# Designing a nanobody against a PadR-family regulator

This site on a bacterial PadR N-terminal domain-containing transcription regulator mixes nonpolar and aromatic side chains with glutamates, lysines and arginine. A binder has to cover the greasy surface without stranding those charges away from water or a partner.

Target sequence: MFEGSKLANKYKIKKCECPSGKMIRFVEPCLLFFLSQGNSYGYELMTRLNNFGFQKTKPDPAMVYRTLRYLEKDKFVESNWDTNGTGPAKRNYSLTDKGFGLLHSWAEGIELRKQVLEKFLKEYKQHFKKNR

Starting nanobody: QVKLEESGGGLVQAGGSLRLSCAASERIDGPYVMAWFRQAPGAEREFVAVILEILKSTYYADSVKGRFTISRDNAKVTVYLQMNNLKREDTAVYFCAVIVLDLDDDGRRVTFYWGQGTQVTVSS

Predicted structure:
């Protein structure tokens, strides 16, 4: 039974006032997507996320690692300490089968959102077309 | 609470076919994803197939690709898994899953609804 505010509060991400606030919603699906392509260390995930093209807003490292922690707590992601070599131990992340399901659910939701936005722009262009 | 009712499992010889079905007890508001998972004895539950209605896409685990086909009923919350050319390694309890991702103002909520499972046994 999924009751109360426990789960909603757990996944709540810091709100921003401008379009950059909506970019925070894409940190989780991007991390899941990157991990679907192979296991990865946190710093590598950070680099890939920064290179993904979030133009004017970059997620801060604390938020990214907090997102990974929540994903691991809910069993969407796993991690193991990699103690090989002479440097400090590194945490290696992997996507679980449950996490794979969550990734596809994000893709479905993003596609729906995309279609709504496209419908808005189509109607906007139609309305302001000079030859109407 | 969404409840999932699975059917179609059973005993089949290697090379044979089975068709699994799963129906949800009620409508699901908003977008959702339907999937099949399986769990062999002594193993962890693993992904088998998923169908995305809005994206119009299906995805399969490598171990079943080309042999299994996921589909759904357009009018109902019902998913099917057609399993052809079955192998002994396909022996498992098969679980239907409905995954609901709800995006609120400042958060997200994900709920996995699981069926009770249906046994598929492939004999040599």
């Amino acid at each position: 039974m999924f009751e109360g505010s426990k789960l909603a509060n757990k996944y709540k991400i810091k709100k921003c006032e401008c379009p950059s606030g909506k970019m925070i919603r894409f940190v989780e699906p991007c991390l899941l997507f990157f991990l679907s392509q192979g296991n990865s260390y946190g710093y590598e995930l950070m680099t890939r996320l920064n290179n993904f093209g979030f133009q004017k807003t970059k997620p801060d490292p604390a938020m990214v690692y907090r997102t990974l922690r929540y994903l691991e707590k809910d069993k969407f992601v796993e991690s193991n300490w990699d103690t090989n070599g002479t440097g400090p131990a590194k945490r290696n992340y992997s996507l679980t089968d449950k996490g794979f399901g969550l990734l596809h659910s994000w893709a479905e939701g993003i596609e729906l959102r995309k279609q709504v936005l496209e419908k808005f722009l189509k109607e906007y262009k139609q309305h302001f077309k000079k030859n109407r | 609470q969404v409840k999932l009712e699975e059917s179609g499992g059973g005993l089949v010889q290697a090379g044979g076919s089975l068709r699994l079905s799963c129906a949800a007890s009620e409508r699901i508001d908003g977008p959702y994803v339907m999937a099949w998972f399986r769990q062999a004895p002594g193993a962890e539950r693993e992904f088998v197939a998923v169908i995305l209605e809005i994206l119009k896409s299906t995805y399969y685990a490598d171990s079943v690709k080309g042999r299994f086909t996921i589909s759904r009923d357009n009018a109902k919350v019902t998913v099917y898994l057609q399993m052809n050319n079955l192998k002994r390694e396909d022996t498992a309890v098969y679980f239907c899953a409905v995954i609901v991702l709800d995006l609120d103002d400042d958060g997200r909520r994900v709920t996995f609804y699981w069926g009770q499972g249906t046994q598929v046994t492939v004999s040599s």

All structures and changes in binding described here are computed predictions, not measurements. Nanobody residues are numbered sequentially, not by an antibody scheme. Each mutant edits the binder and is compared with the current lead, the best design so far.

## 1. Leu103Val

In the binder's CDR3 loop, Leu103 rests against target Trp106. Shortening it to valine ranks higher, and this mutant becomes the current lead. Valine touches the same tryptophan, so the contacts do not explain the gain.

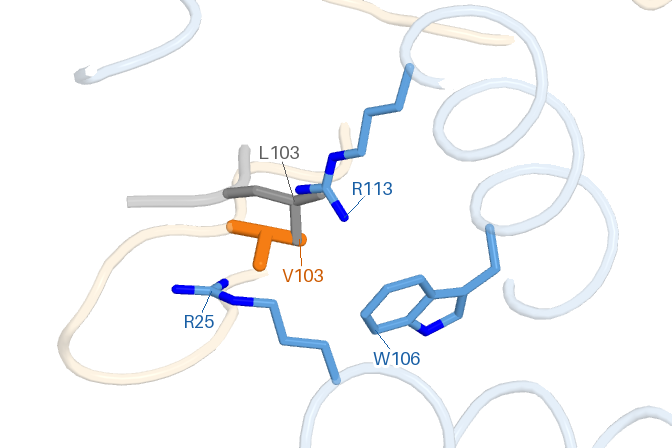
Leu103Val, with the old binder laid onto the new pose, shows the old side chain gray, the new orange, and target Arg25, Trp106 and Arg113 blue. Only one of the repeated predictions is pictured each time, with dashes for its possible hydrogen bonds; the description keeps to bonds found in a majority of the models.

## 2. Val33Asn, Leu52Asn, Ile54Arg

Val33 in CDR1 touches target Ser105 and Glu108. In CDR2, Leu52 meets target His104 and Glu108, and Ile54 meets Tyr11, Glu108, Glu111 and Leu112. The mutant ranks far lower. Asn33 hydrogen-bonds to Ser105, but Asn52 only grazes the target and Arg54 loses Tyr11 and Glu111. Lost nonpolar packing probably outweighs the new bond.

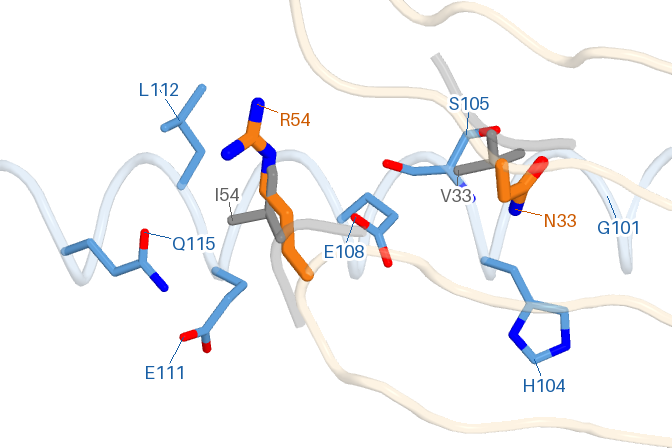
Ile54Arg and Val33Asn appear with target Ser105, Glu108 and Leu112.

## 3. Ile54Leu

Ile54 lies against target Tyr11, Glu111 and Leu112 and makes a backbone hydrogen bond to Glu108. Leucine ranks about the same and is not kept. It retains these contacts except Tyr11, while binder Pro31 and Asp104 leave target Tyr11 and Lys14, suggesting that those contacts matter little.

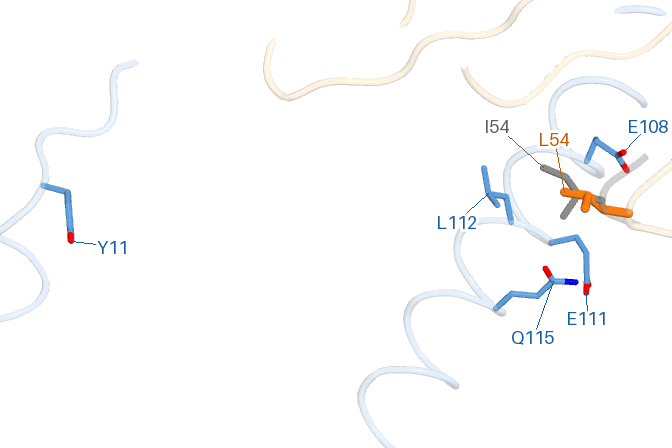
Ile54Leu is shown with target Tyr11, Glu108, Glu111 and Leu112.

## 4. Leu52Gly

Leu52 covers target His104 and Glu108. Removing its side chain is predicted to destabilize the complex. Glycine loses His104 and scarcely reaches Glu108, probably leaving this stretch of helix uncovered.

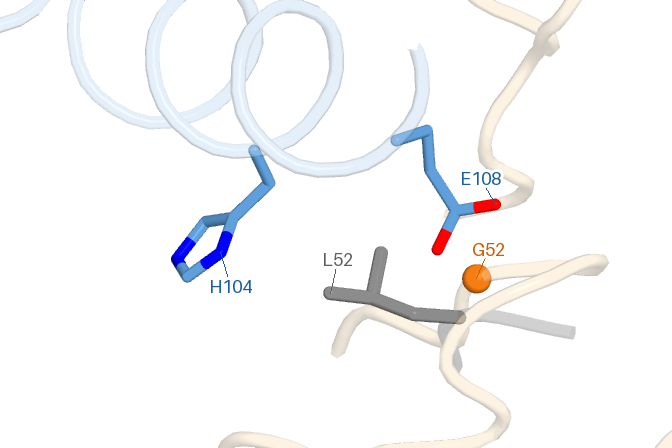
Leu52Gly appears beside target His104 and Glu108.

## 5. Asp29Phe, Pro31Ala, Val103Leu

In CDR1, Asp29 forms a salt bridge with target Lys12, and Pro31 touches Tyr11 and Leu112. Val103 meets target Trp106. Together the edits rank lower. Phe29 and Ala31 find no lasting partner, while Leu103 keeps Trp106. Both the broken salt bridge and the reversal of the first edit may contribute.

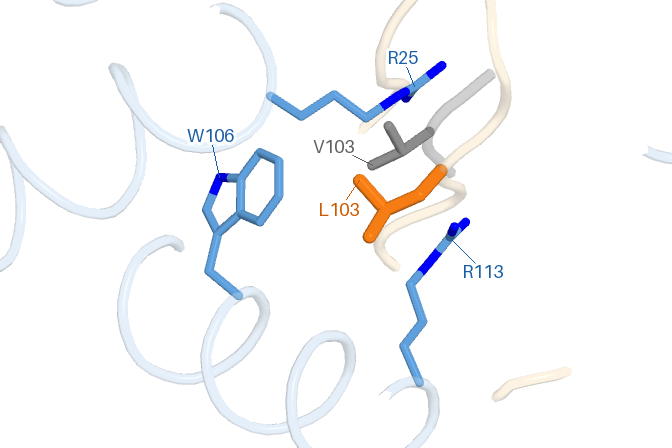
Val103Leu is drawn with target Arg25, Trp106 and Arg113.

## 6. Asp29Ile, Leu101Ile

Asp29 pairs with target Lys12, and Leu101 in CDR3 sits on target Ser105 and Trp106. The prediction is a less stable complex. Ile101 adds target Leu102, but Ile29 merely brushes Lys12. Losing the charge pair is a plausible cause, though neither edit is tested alone.

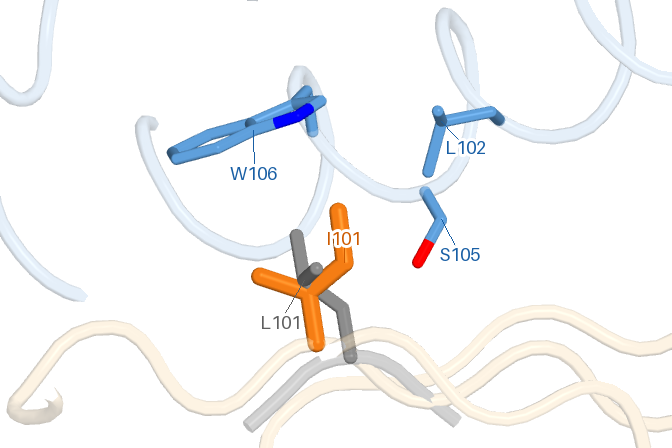
Leu101Ile appears with target Leu102, Ser105 and Trp106.

## 7. Val33Leu, Arg108Tyr, Phe112Gly

Val33 touches target Ser105 and Glu108. In CDR3, Arg108 pairs with target Glu28 and leans on Trp106, while Phe112 covers target Phe76 and Lys98. This mutant ranks far lower. It has no reliable predicted pose, so its contacts cannot be read, but losing both a salt bridge and an aromatic ring is plausibly costly.

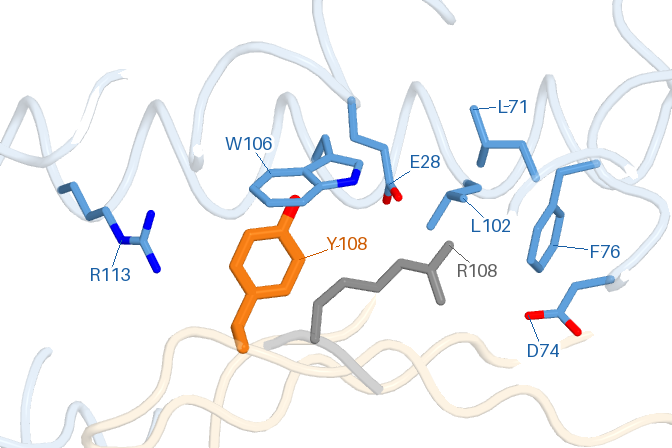
Arg108Tyr, laid onto the earlier design's pose, appears with target Glu28 and Trp106.

## 8. Glu53Arg, Ile54Leu, Arg109Thr

Glu53 in CDR2 forms a salt bridge with target Lys10 and, like Ile54, a backbone hydrogen bond to target Glu108. Arg109 in CDR3 has no steady partner. These edits are predicted to stabilize the complex, and all three enter the current lead.

The pose shifts: Arg53 and Leu54 keep the bonds to Glu108, and Thr109 now touches Lys10. Removing a positive charge near this lysine-rich strand may help, as may reversing a negative one near the helix's glutamates. Ile54Leu alone makes little difference, which points toward the other two edits.

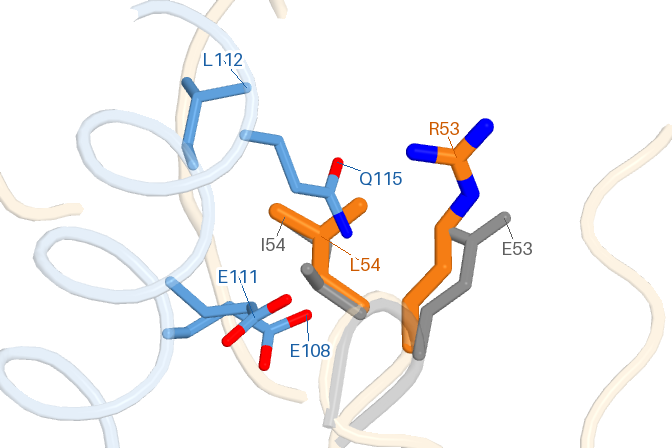
Ile54Leu and Glu53Arg, with the old binder laid onto the new pose, appear with target Glu108, Glu111 and Leu112.

## 9. Arg108Gly

Binder Arg108 now pairs with target Glu28, lies against Ile13 and Trp106, and hydrogen-bonds to the backbones of Tyr11 and Ile13. Glycine is predicted to destabilize the complex greatly. Of those contacts, only the backbone bond to Ile13 survives. Arginine's combination of length, charge and hydrogen-bond donors appears to anchor the loop.

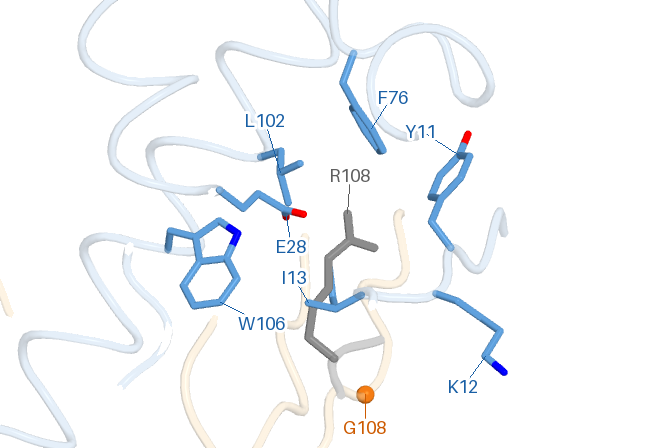
Arg108Gly is shown with target Tyr11, Ile13, Glu28 and Trp106.

## 10. Leu54Ile, Leu101Phe

Leu54 contacts target Glu108, Glu111 and Leu112, and Leu101 contacts target Ser105 and Trp106. The pair ranks lower. Ile54 keeps the same partners, while Phe101 adds target Leu102 and Gly109. Since the two isomers at position 54 rank alike earlier, the ring is the likelier cause, perhaps by crowding: binder Ile99 and Val103 each lose a contact.

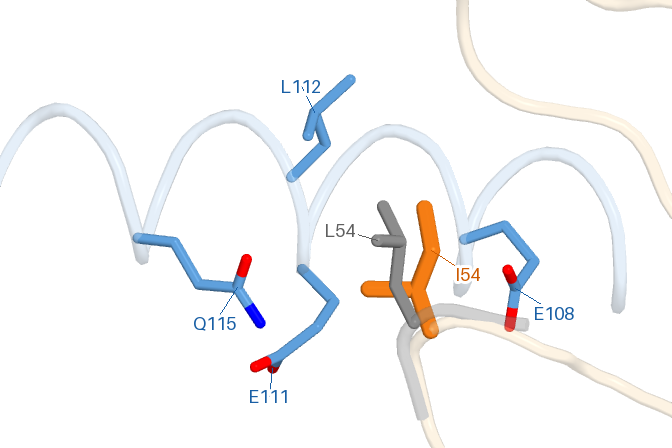
Leu54Ile appears with target Glu108, Glu111 and Leu112.

## 11. Leu101Thr, Val103Trp, Asp105Glu

Leu101 touches target Ser105 and Trp106, Val103 touches target Arg25 and Trp106, and binder Asp105 pairs with Arg25. The ranking hardly moves, and the current lead stays. Thr101 hydrogen-bonds to Ser105 and Trp103 reaches target Phe26 and Arg113, but Glu105 loses the salt bridge. Gains and losses may cancel.

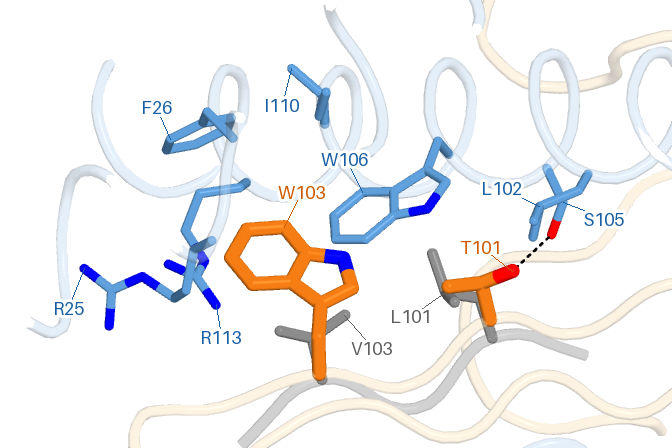
Val103Trp and Leu101Thr are drawn with target Phe26, Ser105, Trp106 and Arg113.

## 12. Val103Leu, Arg108Tyr

Val103 rests on target Arg25 and Trp106, while Arg108 links target Glu28 with the Tyr11 backbone. The mutant ranks lower. Leu103 trades Arg25 for target Arg113. Tyr108 still packs and hydrogen-bonds to Glu28, but loses the salt bridge and the Tyr11 bond. A neutral ring probably replaces arginine poorly, although leucine may share the cost.

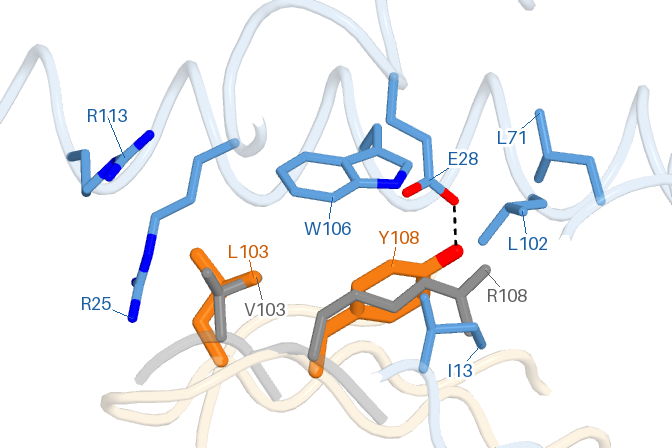
Arg108Tyr and Val103Leu appear with target Ile13, Glu28, Trp106 and Arg113.

## 13. Pro31Ala, Val100Lys

Pro31 lies on target Glu108, Gly109 and Leu112, whereas Val100 in CDR3 makes no lasting contact. This mutant ranks higher and becomes the current lead. Ala31 only skims the helix, Lys100 has no steady partner, and binder Val33 gains target His104. These small changes do not clearly explain the improvement.

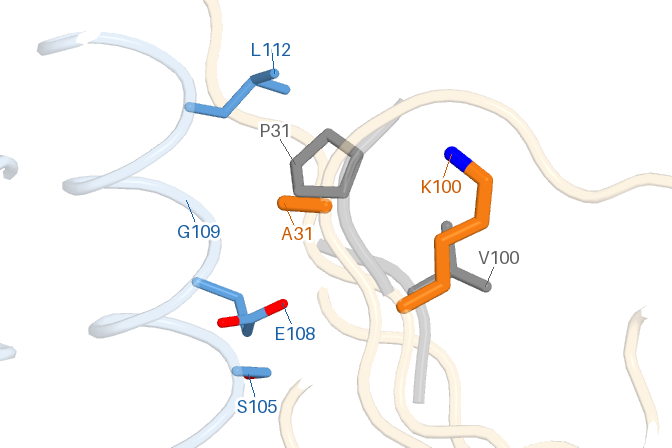
Pro31Ala and Val100Lys are shown with target Glu108, Gly109 and Leu112.

## 14. Leu55Asp

Leu55 in CDR2 touches target Ala107 and Glu111 and makes a backbone hydrogen bond to Glu108. Aspartate is predicted to destabilize the complex. It holds none of these contacts, probably because the glutamates repel its carboxylate and it offers little nonpolar surface.

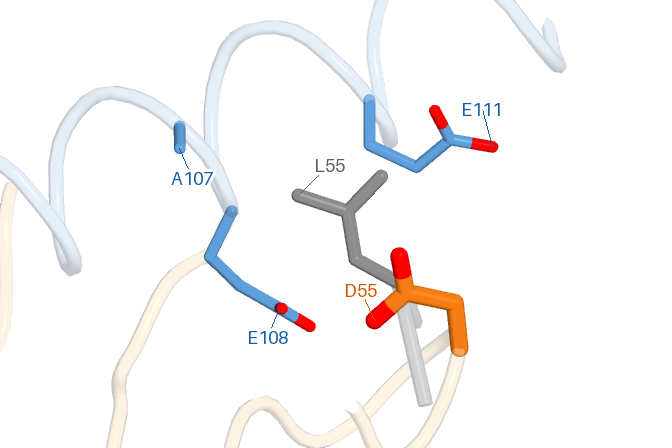
Leu55Asp appears beside target Ala107, Glu108 and Glu111.

## 15. Val103Ala, Gly107Pro

Val103 meets target Arg25 and Trp106, and Gly107 in CDR3 grazes target Ile13. With both edits, the design ranks lower. Ala103 loses Arg25, Pro107 has no steady contact, and binder Asp106 and Arg108 lose their hydrogen bonds to the target's backbone. Proline's rigid ring may bend the loop away from the strand.

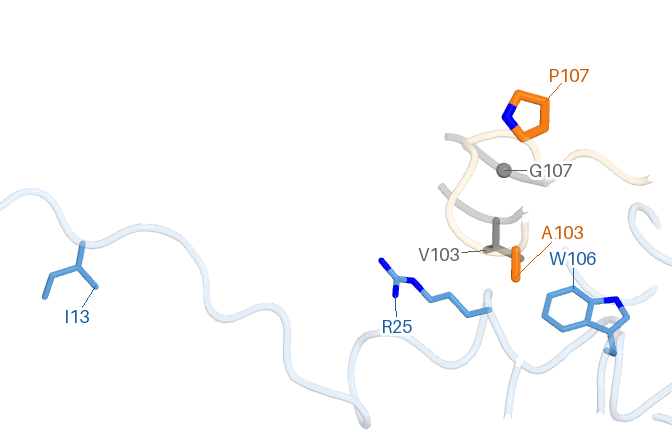
Val103Ala and Gly107Pro are drawn with target Ile13, Arg25 and Trp106.

## 16. Val110Ile, Tyr113Asn

In CDR3, Val110 pairs backbones with target Tyr11 and nestles against Tyr11, Phe76 and Leu102, while Tyr113 touches target Ala8. Predicted stability is essentially unchanged, and neither edit is kept. Ile110 preserves valine's contacts, and Asn113 only brushes target Leu7 and Ala8, suggesting some tolerance here.

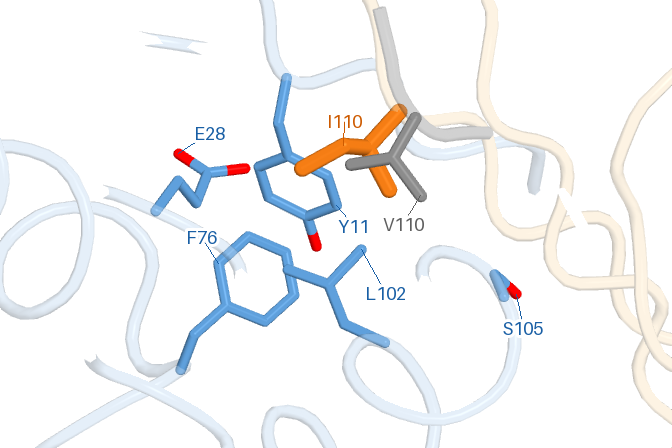
Val110Ile appears with target Tyr11, Phe76 and Leu102.

## 17. Arg53Gly, Ile99Leu

Arg53 makes a backbone hydrogen bond to target Glu108, and Ile99 in CDR3 sits over target Gly101 and Ser105. The mutant ranks far lower. Gly53 keeps its bond, and Leu99 still touches Gly101 and bonds to Ser105, though binder Val33 and Asp106 each lose a contact. This hardly explains so large a drop; a floppier CDR2 or a poorer fit over Gly101 could contribute.

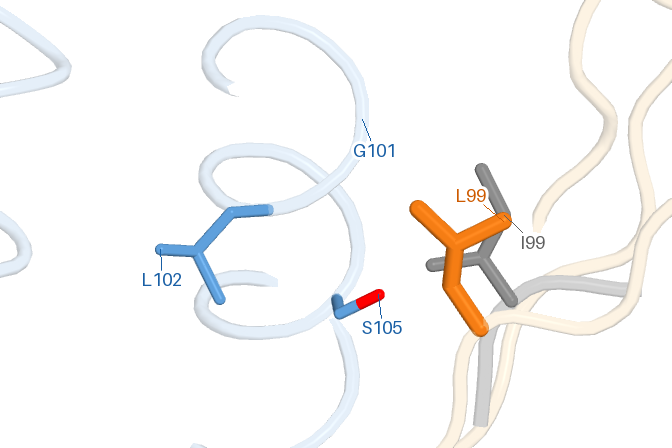
Ile99Leu is shown with target Gly101, Leu102 and Ser105.

## 18. Val33Ile, Leu55Trp, Thr109Asn

Val33 touches target His104, Ser105 and Glu108, Leu55 meets target Ala107 and Glu111, and Thr109 rests on target Lys12. The combination is predicted to destabilize the complex severely. No dependable pose emerges, so crowding of the helix by two larger side chains is only a guess.

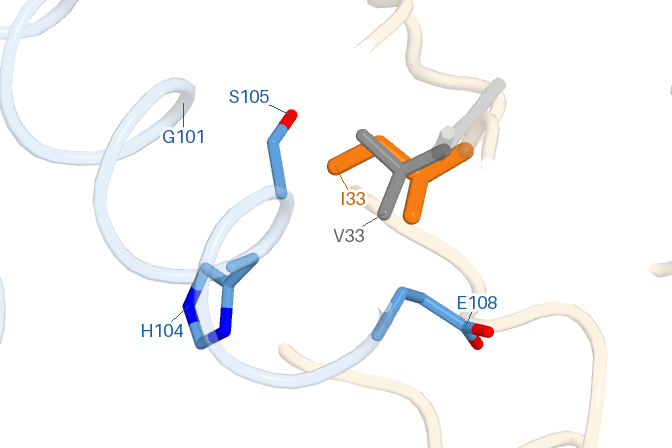
Val33Ile appears with target His104, Ser105 and Glu108.

## The final design

Mutant 13 is the best overall and ranks far higher than the start. It carries Pro31Ala, Glu53Arg, Ile54Leu, Val100Lys, Leu103Val and Arg109Thr.

Final sequence: QVKLEESGGGLVQAGGSLRLSCAASERIDGAYVMAWFRQAPGAEREFVAVILRLLKSTYYADSVKGRFTISRDNAKVTVYLQMNNLKREDTAVYFCAVIKLDVDDDGRTVTFYWGQGTQVTVSS

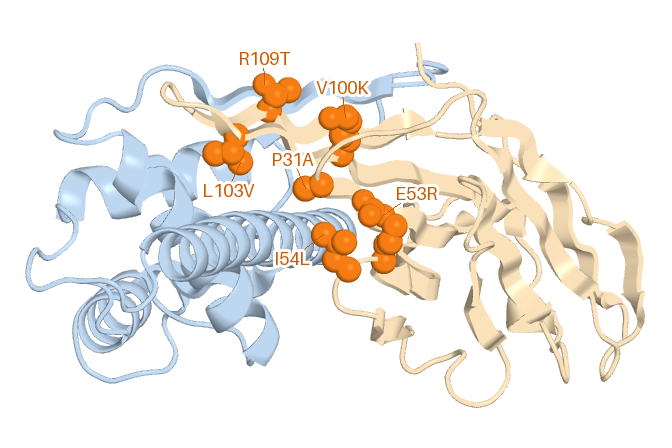
The final complex shows the target in pale blue, the binder in pale orange, and side chains that differ from the start as orange spheres.

## What this target wants

Along the target helix from Asp97 to Leu112, the predictions favor medium-sized nonpolar side chains: binder Val33, Leu52, Leu55, Ile99 and Leu101, with leucine or isoleucine at 54. Valine is preferred to leucine at 103, and the CDR2 backbone supplies hydrogen bonds to target Glu108.

In CDR3, they most clearly favor arginine at 108, paired with target Glu28. The best design also pairs binder Asp105 with target Arg25, covers target Tyr11 and Phe76 with binder Val110 and Phe112, and bonds the loop's backbone along the target's N-terminal strand.

The predictions disfavor glycine at binder positions 52 and 108 and aspartate at 55. Less certainly, because these edits come in combinations, they argue against extra bulk at 33 or 101, proline at 107, and glycine at 53 or 112.